Nanobody design against a bacterial toxin

Target, a bacterial toxin or one domain of it: MTKQMINYVTVPEFDKDFKTLSKKFRTLEKDFGHMKKYTIETFYEKGVPTTAFVPIEGFCGENYTSNKMRKFSCQSLKGRGSASGIRVIFIWEEETRKITFIEIYFKADQANENKERLQKFIKENFG

Starting nanobody, numbered sequentially along the chain: QVQLQESGGGLVQAGGSLRLSCAASGTTLSIKSTGWYRQAPGKERELVAGINSYGYTVYADSVKGRFTISRDNAKNTVYLQMNSLKPEDTAVYYCAVGTNVGINHELYYNYWGQGTQVTVSS

A model of the two together, with the target as the first chain:
Amino acid sequence: MTKQMINYVTVPEFDKDFKTLSKKFRTLEKDFGHMKKYTIETFYEKGVPTTAFVPIEGFCGENYTSNKMRKFSCQSLKGRGSASGIRVIFIWEEETRKITFIEIYFKADQANENKERLQKFIKENFG
Amino acid sequence: QVQLQESGGGLVQAGGSLRLSCAASGTTLSIKSTGWYRQAPGKERELVAGINSYGYTVYADSVKGRFTISRDNAKNTVYLQMNSLKPEDTAVYYCAVGTNVGINHELYYNYWGQGTQVTVSS
């Protein structure tokens, strides 16, 4: 088997979200890097099953899945472990092995993802 | 075009065994996730077992220790060995194929077989 590397990109709205949340949660950048390495890469590069994220109904196709991560460890939210309340929305594209980060939010500030962002991205990139 | 053909279903007494087969064409199962789902009348379809391209497996709690998923790459076929069958295992069993690693959610599967009936009499 060839080594399967992941190409990470973000949308501008995610970058804004990330900057805003990083003011509240000072460890967020380190925590996010840790999540990519030990959750996303463990799943997509090594095949180890995970419950940290699940596909989003209505936003998946033959060659892509939209995913909601609900188990995200944030050191700034001490005592919560992976139940921090941080949510990450991303799209995985199978053929290009690309992950696009769409949204990051704190559950106490926002109950659910902005589905219009997902709809727009999917329409513009897949159809 | 991807086609999946299930076989091996039938009528069996409680405590008996069956082996289901899922033969695939138009796709290569060794580089994909394959799952067995079942649906009983009036119930939602549920994951029974799955296997990914890396060989990791998952099982529903209700079948752990009784059912085994396996793959024969040379025959491009996935199997479900069902032992110690119970009446509550009665359902239509579907084979499904999807992404190369995701196995524990229905949304990872893009292609579905037509199903094979398993009936377990008491």

All structures and binding outcomes here are computed predictions, and none has been checked by experiment.

Trial 1 makes Y54→F/G55→D/N100→D in the binder. In CDR2, Y54 lies against target E45, K46 and G47 and hydrogen-bonds to Q4 and the E45 backbone, while G55 has no stable contact. N100, in CDR3, grazes target E94. Here the changes raise predicted binding, and the variant becomes the parent sequence. F54 keeps the packing without the hydrogen bonds, and D55 makes no lasting contact. D100 rests on target E94 and forms a backbone hydrogen bond with it, despite their like charges. That bond may help, but the three contributions cannot be separated.

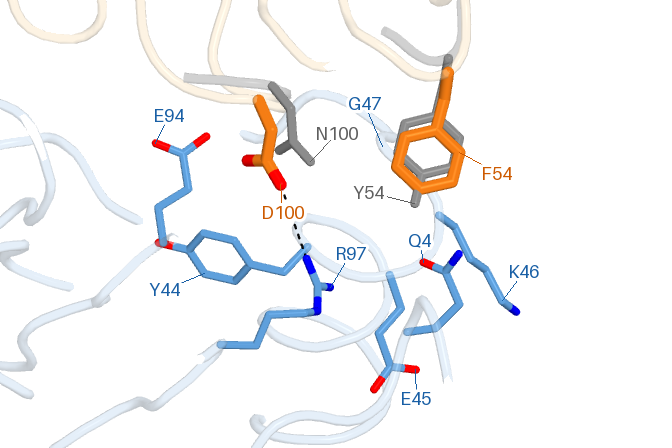
Y54→F/N100→D near target Q4, E45, K46, G47 and E94, with old side chains gray, new ones orange and target residues blue. Here and below, any dashes link polar atoms that lie close in one sampled model; the text goes by what most predictions agree on, which may be fewer bonds.

Trial 2 makes I31→T/N110→Y. I31, in CDR1, has no stable contact, and N110, in CDR3, brushes the target loop at G61 and E62. Introduced into the parent sequence, the pair produces a predicted gain in binding and is carried forward. T31 still has no partner, while Y110 lies against target E62 and hydrogen-bonds to its backbone. The longer side chain may reach this loop better, though T31 could also contribute indirectly.

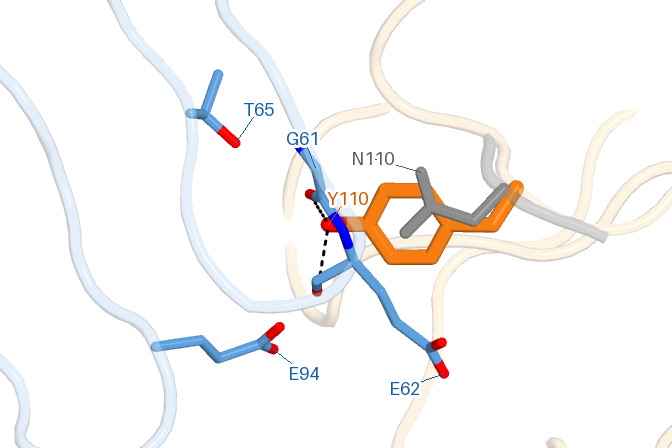
N110→Y beside target G61, E62, T65 and E94.

Trial 3 makes Y56→I/Y110→F. Y56, in CDR2, covers target G47, V48 and P49, and Y110 holds the target E62 backbone. Given these changes, the variant is expected to roughly equal the parent sequence in binding, and it is not kept. I56 covers the same three residues, F110 lies on target G61 and E62 without the hydrogen bond, and binder Y108 picks up target F43. Neither tyrosine hydroxyl appears essential.

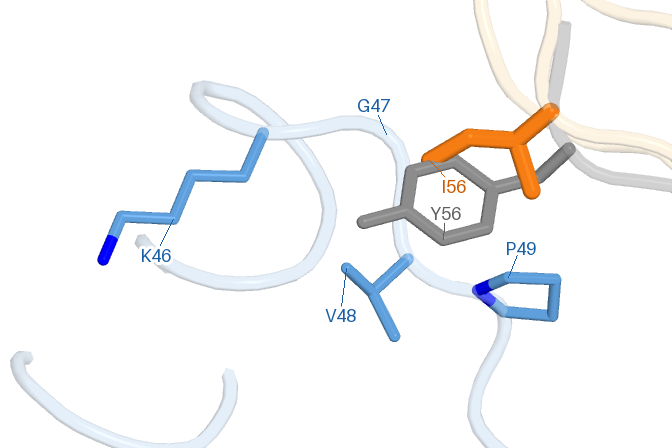
Y56→I against target K46, G47, V48 and P49.

Trial 4 makes Y108→V/Y110→N in CDR3, where Y108 sits on target P55 and Y110 on target E62. Here the changes sharply lower predicted binding. V108 and N110 still touch those residues. Binder K32 and T99 gain contacts with target E94, while binder V101 loses target G47. Aromatic rings pack well against proline, so valine may cover P55 too thinly, although two rings are removed at once.

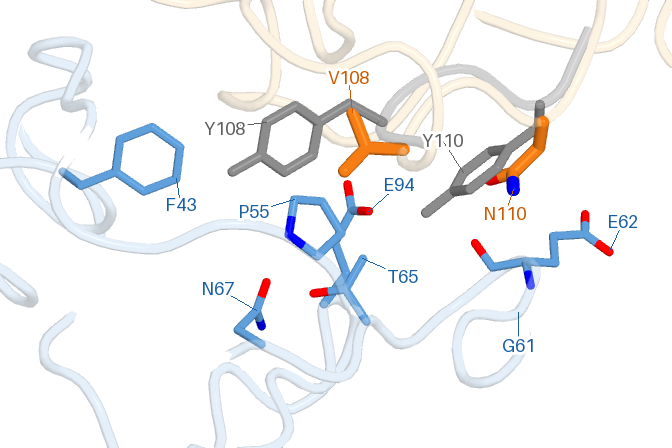
Y108→V/Y110→N with target F43, P55, G61, E62 and E94.

Trial 5 makes Y56→F, removing the hydroxyl from the ring over target G47, V48 and P49. In the parent sequence, this produces no net change in modelled binding, and Y56 stays. F56 touches the same residues, which suggests that this nonpolar stretch of loop mainly needs hydrophobic cover.

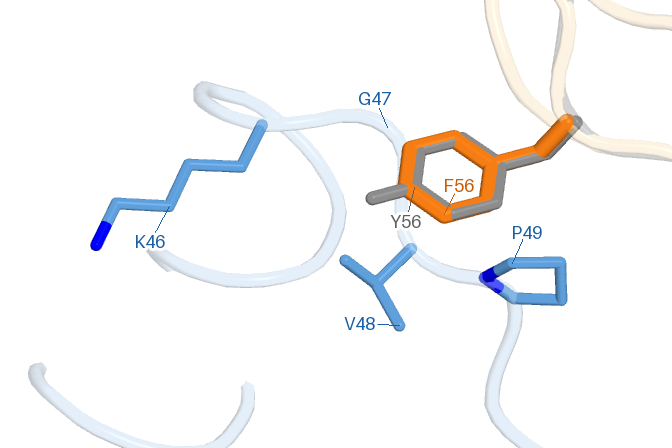
Y56→F over target K46, G47, V48 and P49.

Trial 6 makes I103→M/Y110→N. I103, in CDR3, only skims target P49, and Y110 bonds to the target E62 backbone. With both changes, the variant is expected to bind about as well as the parent sequence, which is retained. M103 also skims P49, and N110 hardly reaches target G61 and E62. Unless methionine compensates, Y110 matters little. This points to Y108→V as the likelier cause of the loss in trial 4 and leaves the source of the gain in trial 2 uncertain.

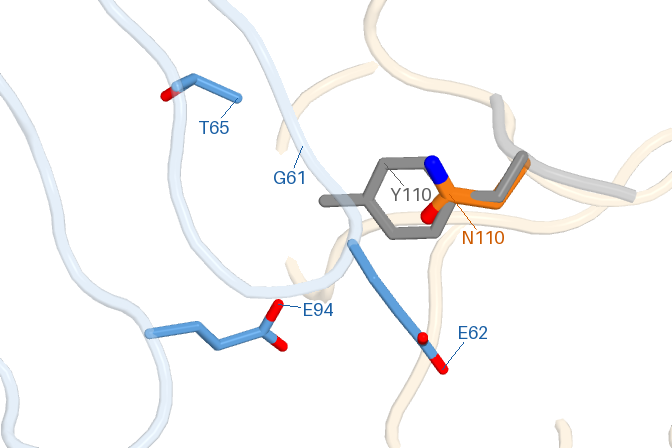
Y110→N near target G61, E62, T65 and E94.

Trial 7 makes G102→F/I103→F/H105→D in CDR3. G102 lightly touches target F43, I103 skims target P49, and H105 lies on the target strand at V54 and P55. Here the changes greatly lower predicted binding. The variant cannot be placed reliably on the target, so its contacts are unknown. Two new rings may crowd the loop, and aspartate is a poor match for a nonpolar strand surface, but no single cause is established.

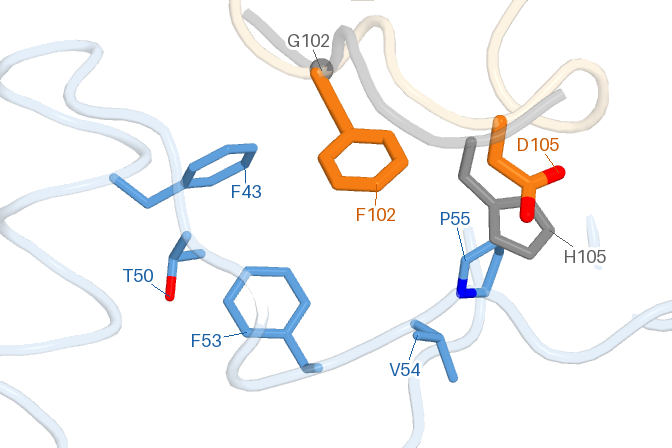
G102→F/H105→D with target F43, T50, F53, V54 and P55.

Trial 8 makes D100→L/I103→Y. D100 has its backbone hydrogen bond with target E94, and I103 is just within reach of target P49. Placed in the parent sequence, the pair produces a large loss in predicted binding. L100 keeps the backbone bond and meets target F43, while Y103 lies on target T51 and V54. The binder shifts, parting its V58 from target P49, its V101 from target G47 and its N104 from the target T50 backbone. The larger side chains seem to find new contacts at the expense of the established fit.

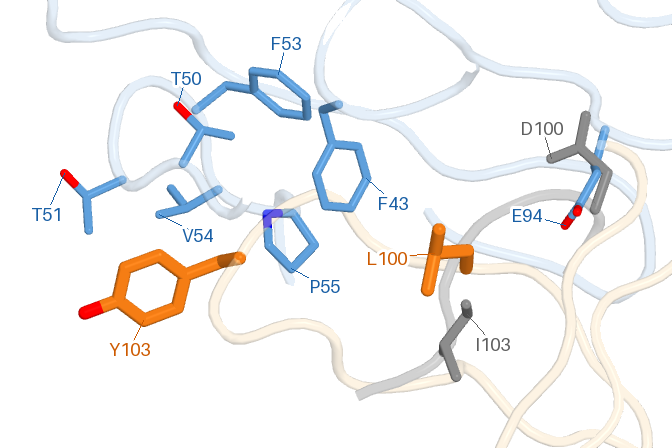
D100→L/I103→Y near target F43, T51, V54 and E94, with the old binder laid onto the new pose.

Trial 9 makes F54→R/V101→A. F54 rests on target E45, K46 and G47, and V101, in CDR3, sits against target helix residues F43 and Y44 and nearby G47. Given these changes, the variant is expected to fall far short of the parent sequence in binding. R54 touches target K46 and bonds to the E45 backbone, but comes close to target R97. A101 reaches only target F43, which binder Y108 now also contacts. Repulsion between the arginines and thinner hydrophobic packing are both plausible costs.

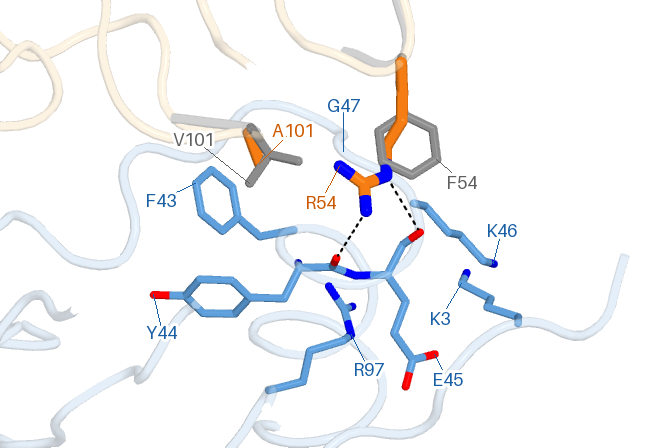
F54→R/V101→A among target F43, Y44, E45, K46, G47 and R97.

Trial 10 makes V101→A alone, at the valine touching target F43, Y44 and G47. Here the change lowers predicted binding. A101 keeps only F43, and a new salt bridge from binder K32 to target E94 does not make up the difference. Valine's two methyl groups probably fill space beside the helix. The loss is smaller than in trial 9, implying that F54→R adds its own penalty there.

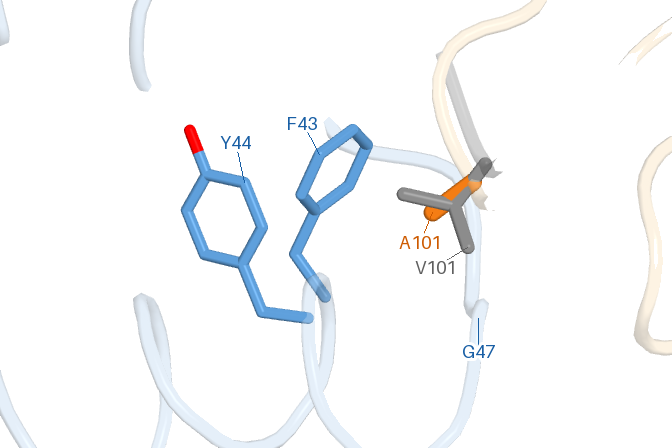
V101→A beside target F43, Y44 and G47.

Trial 11 makes F54→Y/V101→A/Y110→H. F54 covers target E45 to G47, V101 meets target F43, Y44 and G47, and Y110 bonds to target E62. Introduced into the parent sequence, the set produces a loss in computed binding. Y54 keeps the packing, adds target K3 and bonds to the target Y44 backbone. H110 touches E62 without a hydrogen bond, and A101 again reaches only F43. The outcome resembles that of V101→A alone, so the alanine could account for it.

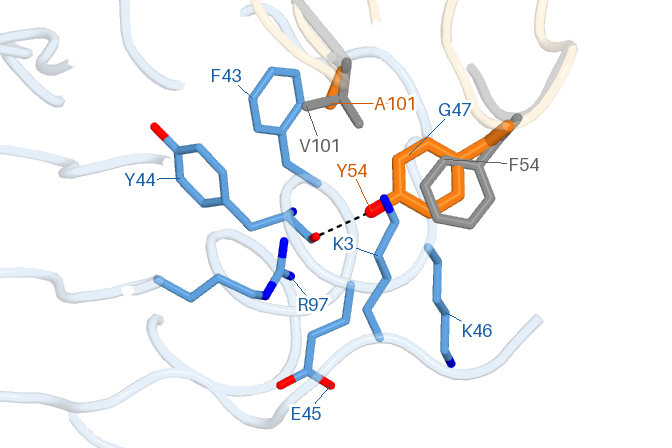
F54→Y/V101→A with target K3, F43, Y44, E45, K46 and G47.

Trial 12 makes D100→Y/Y110→S, at residues that hydrogen-bond with target E94 and E62, respectively. With this pair, the variant is expected to bind far less well than the parent sequence. The binder adopts a different pose, with Y100 on target F43 and S110 lacking any stable contact. As in trial 8, a larger, more hydrophobic residue at position 100 meets F43 and the binder moves. This may be a shared cause, though neither trial isolates it.

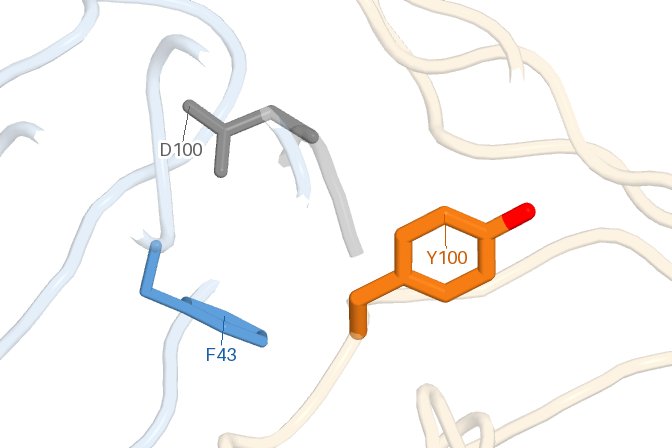
D100→Y and target F43, with the old binder laid onto the new pose.

Trial 13 makes Y56→M/G102→I. Y56 spans target G47, V48 and P49, and G102 grazes target F43. Here the changes steeply lower predicted binding, and no reliable pose emerges. Position 56 has accepted other hydrophobic residues, whereas both variants that replace G102 lose a defined pose. The glycine is therefore the likelier explanation, perhaps because the loop needs its backbone freedom or has no room for a bulky side chain.

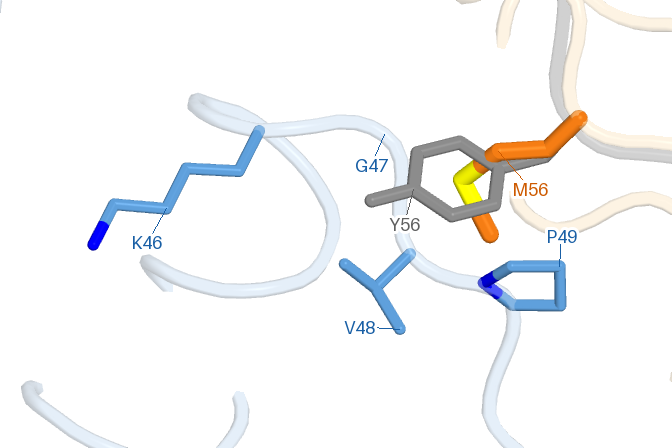
Y56→M near target K46, G47, V48 and P49, with the variant laid onto the earlier design's pose.

Trial 14 makes N104→Y, at a CDR3 residue that hydrogen-bonds to the target T50 backbone. In the parent sequence, this produces a predicted loss in binding. Y104 lies along target P49, T50 and T51, but the bond is gone. A short amide paired with the backbone apparently suits this loop better than broader contact from a ring.

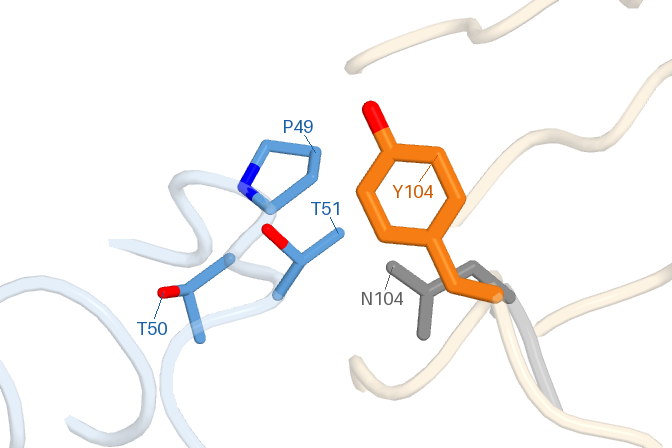
N104→Y along target P49, T50 and T51.

Trial 15 makes L29→S, at a CDR1 residue with no stable target contact. Given this change, the variant is expected to surpass the parent sequence in binding, and it is kept. S29 has no stable contact either, but binder K32 forms a salt bridge with target E94 and binder T99 bonds to the target E62 backbone. Binder D100 trades its backbone bond and like-charge approach to E94 for a hydrogen bond to target T65, and binder V101 loses target G47. The benefit seems to come indirectly from better polar pairing, though the contacts do not show how serine brings this about.

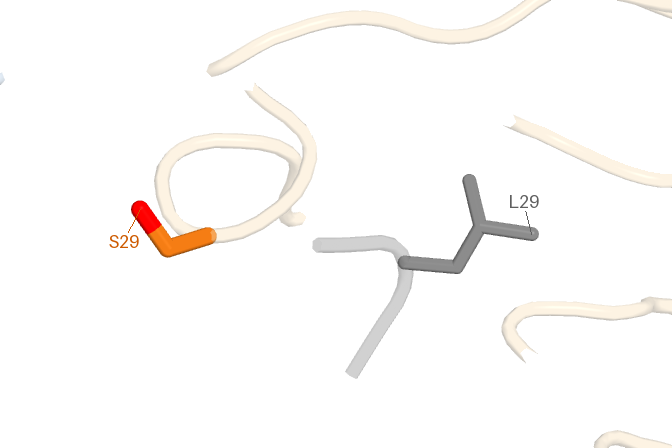
L29→S, with the old binder laid onto the new pose and no target residue close enough to draw.

The best design carries L29→S/I31→T/Y54→F/G55→D/N100→D/N110→Y, from trials 1, 2 and 15. It has a confidently modelled interface and is predicted to bind far better than the starting nanobody.

Final sequence: QVQLQESGGGLVQAGGSLRLSCAASGTTSSTKSTGWYRQAPGKERELVAGINSFDYTVYADSVKGRFTISRDNAKNTVYLQMNSLKPEDTAVYYCAVGTDVGINHELYYYYWGQGTQVTVSS

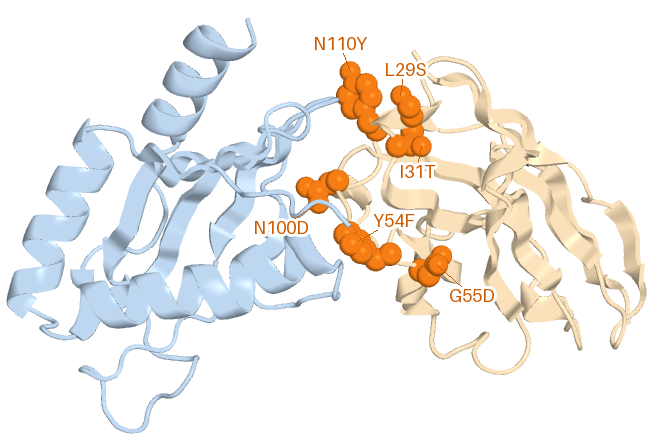
The whole final complex, with the target pale blue, the binder pale orange and side chains that differ from the start as orange spheres.

Against this target, the predictions favor a CDR3 that closely fits the nonpolar surface formed by F43, Y44, V54 and P55. On the binder, that means valine over alanine at 101, probably glycine at 102 and a ring at 108, with H105 and L107 lying over target P55. Asparagine is preferred to tyrosine at 104, where it bonds to the target T50 backbone. CDR2 covers target E45 to P49 with a ring at 54, a hydrogen bond from N52 and tyrosine, phenylalanine or isoleucine at 56.

Around target E62, T65 and E94, the best model uses polar partners from binder K32, T99, D100 and Y111, apparently helped by serine at 29, while position 110 is fairly tolerant. The predictions argue against arginine at binder position 54, near target R97. With less certainty, because the changes come in groups, they also disfavor bulky residues at 100 and 102 and rings at 103, all of which accompany a moved or lost pose.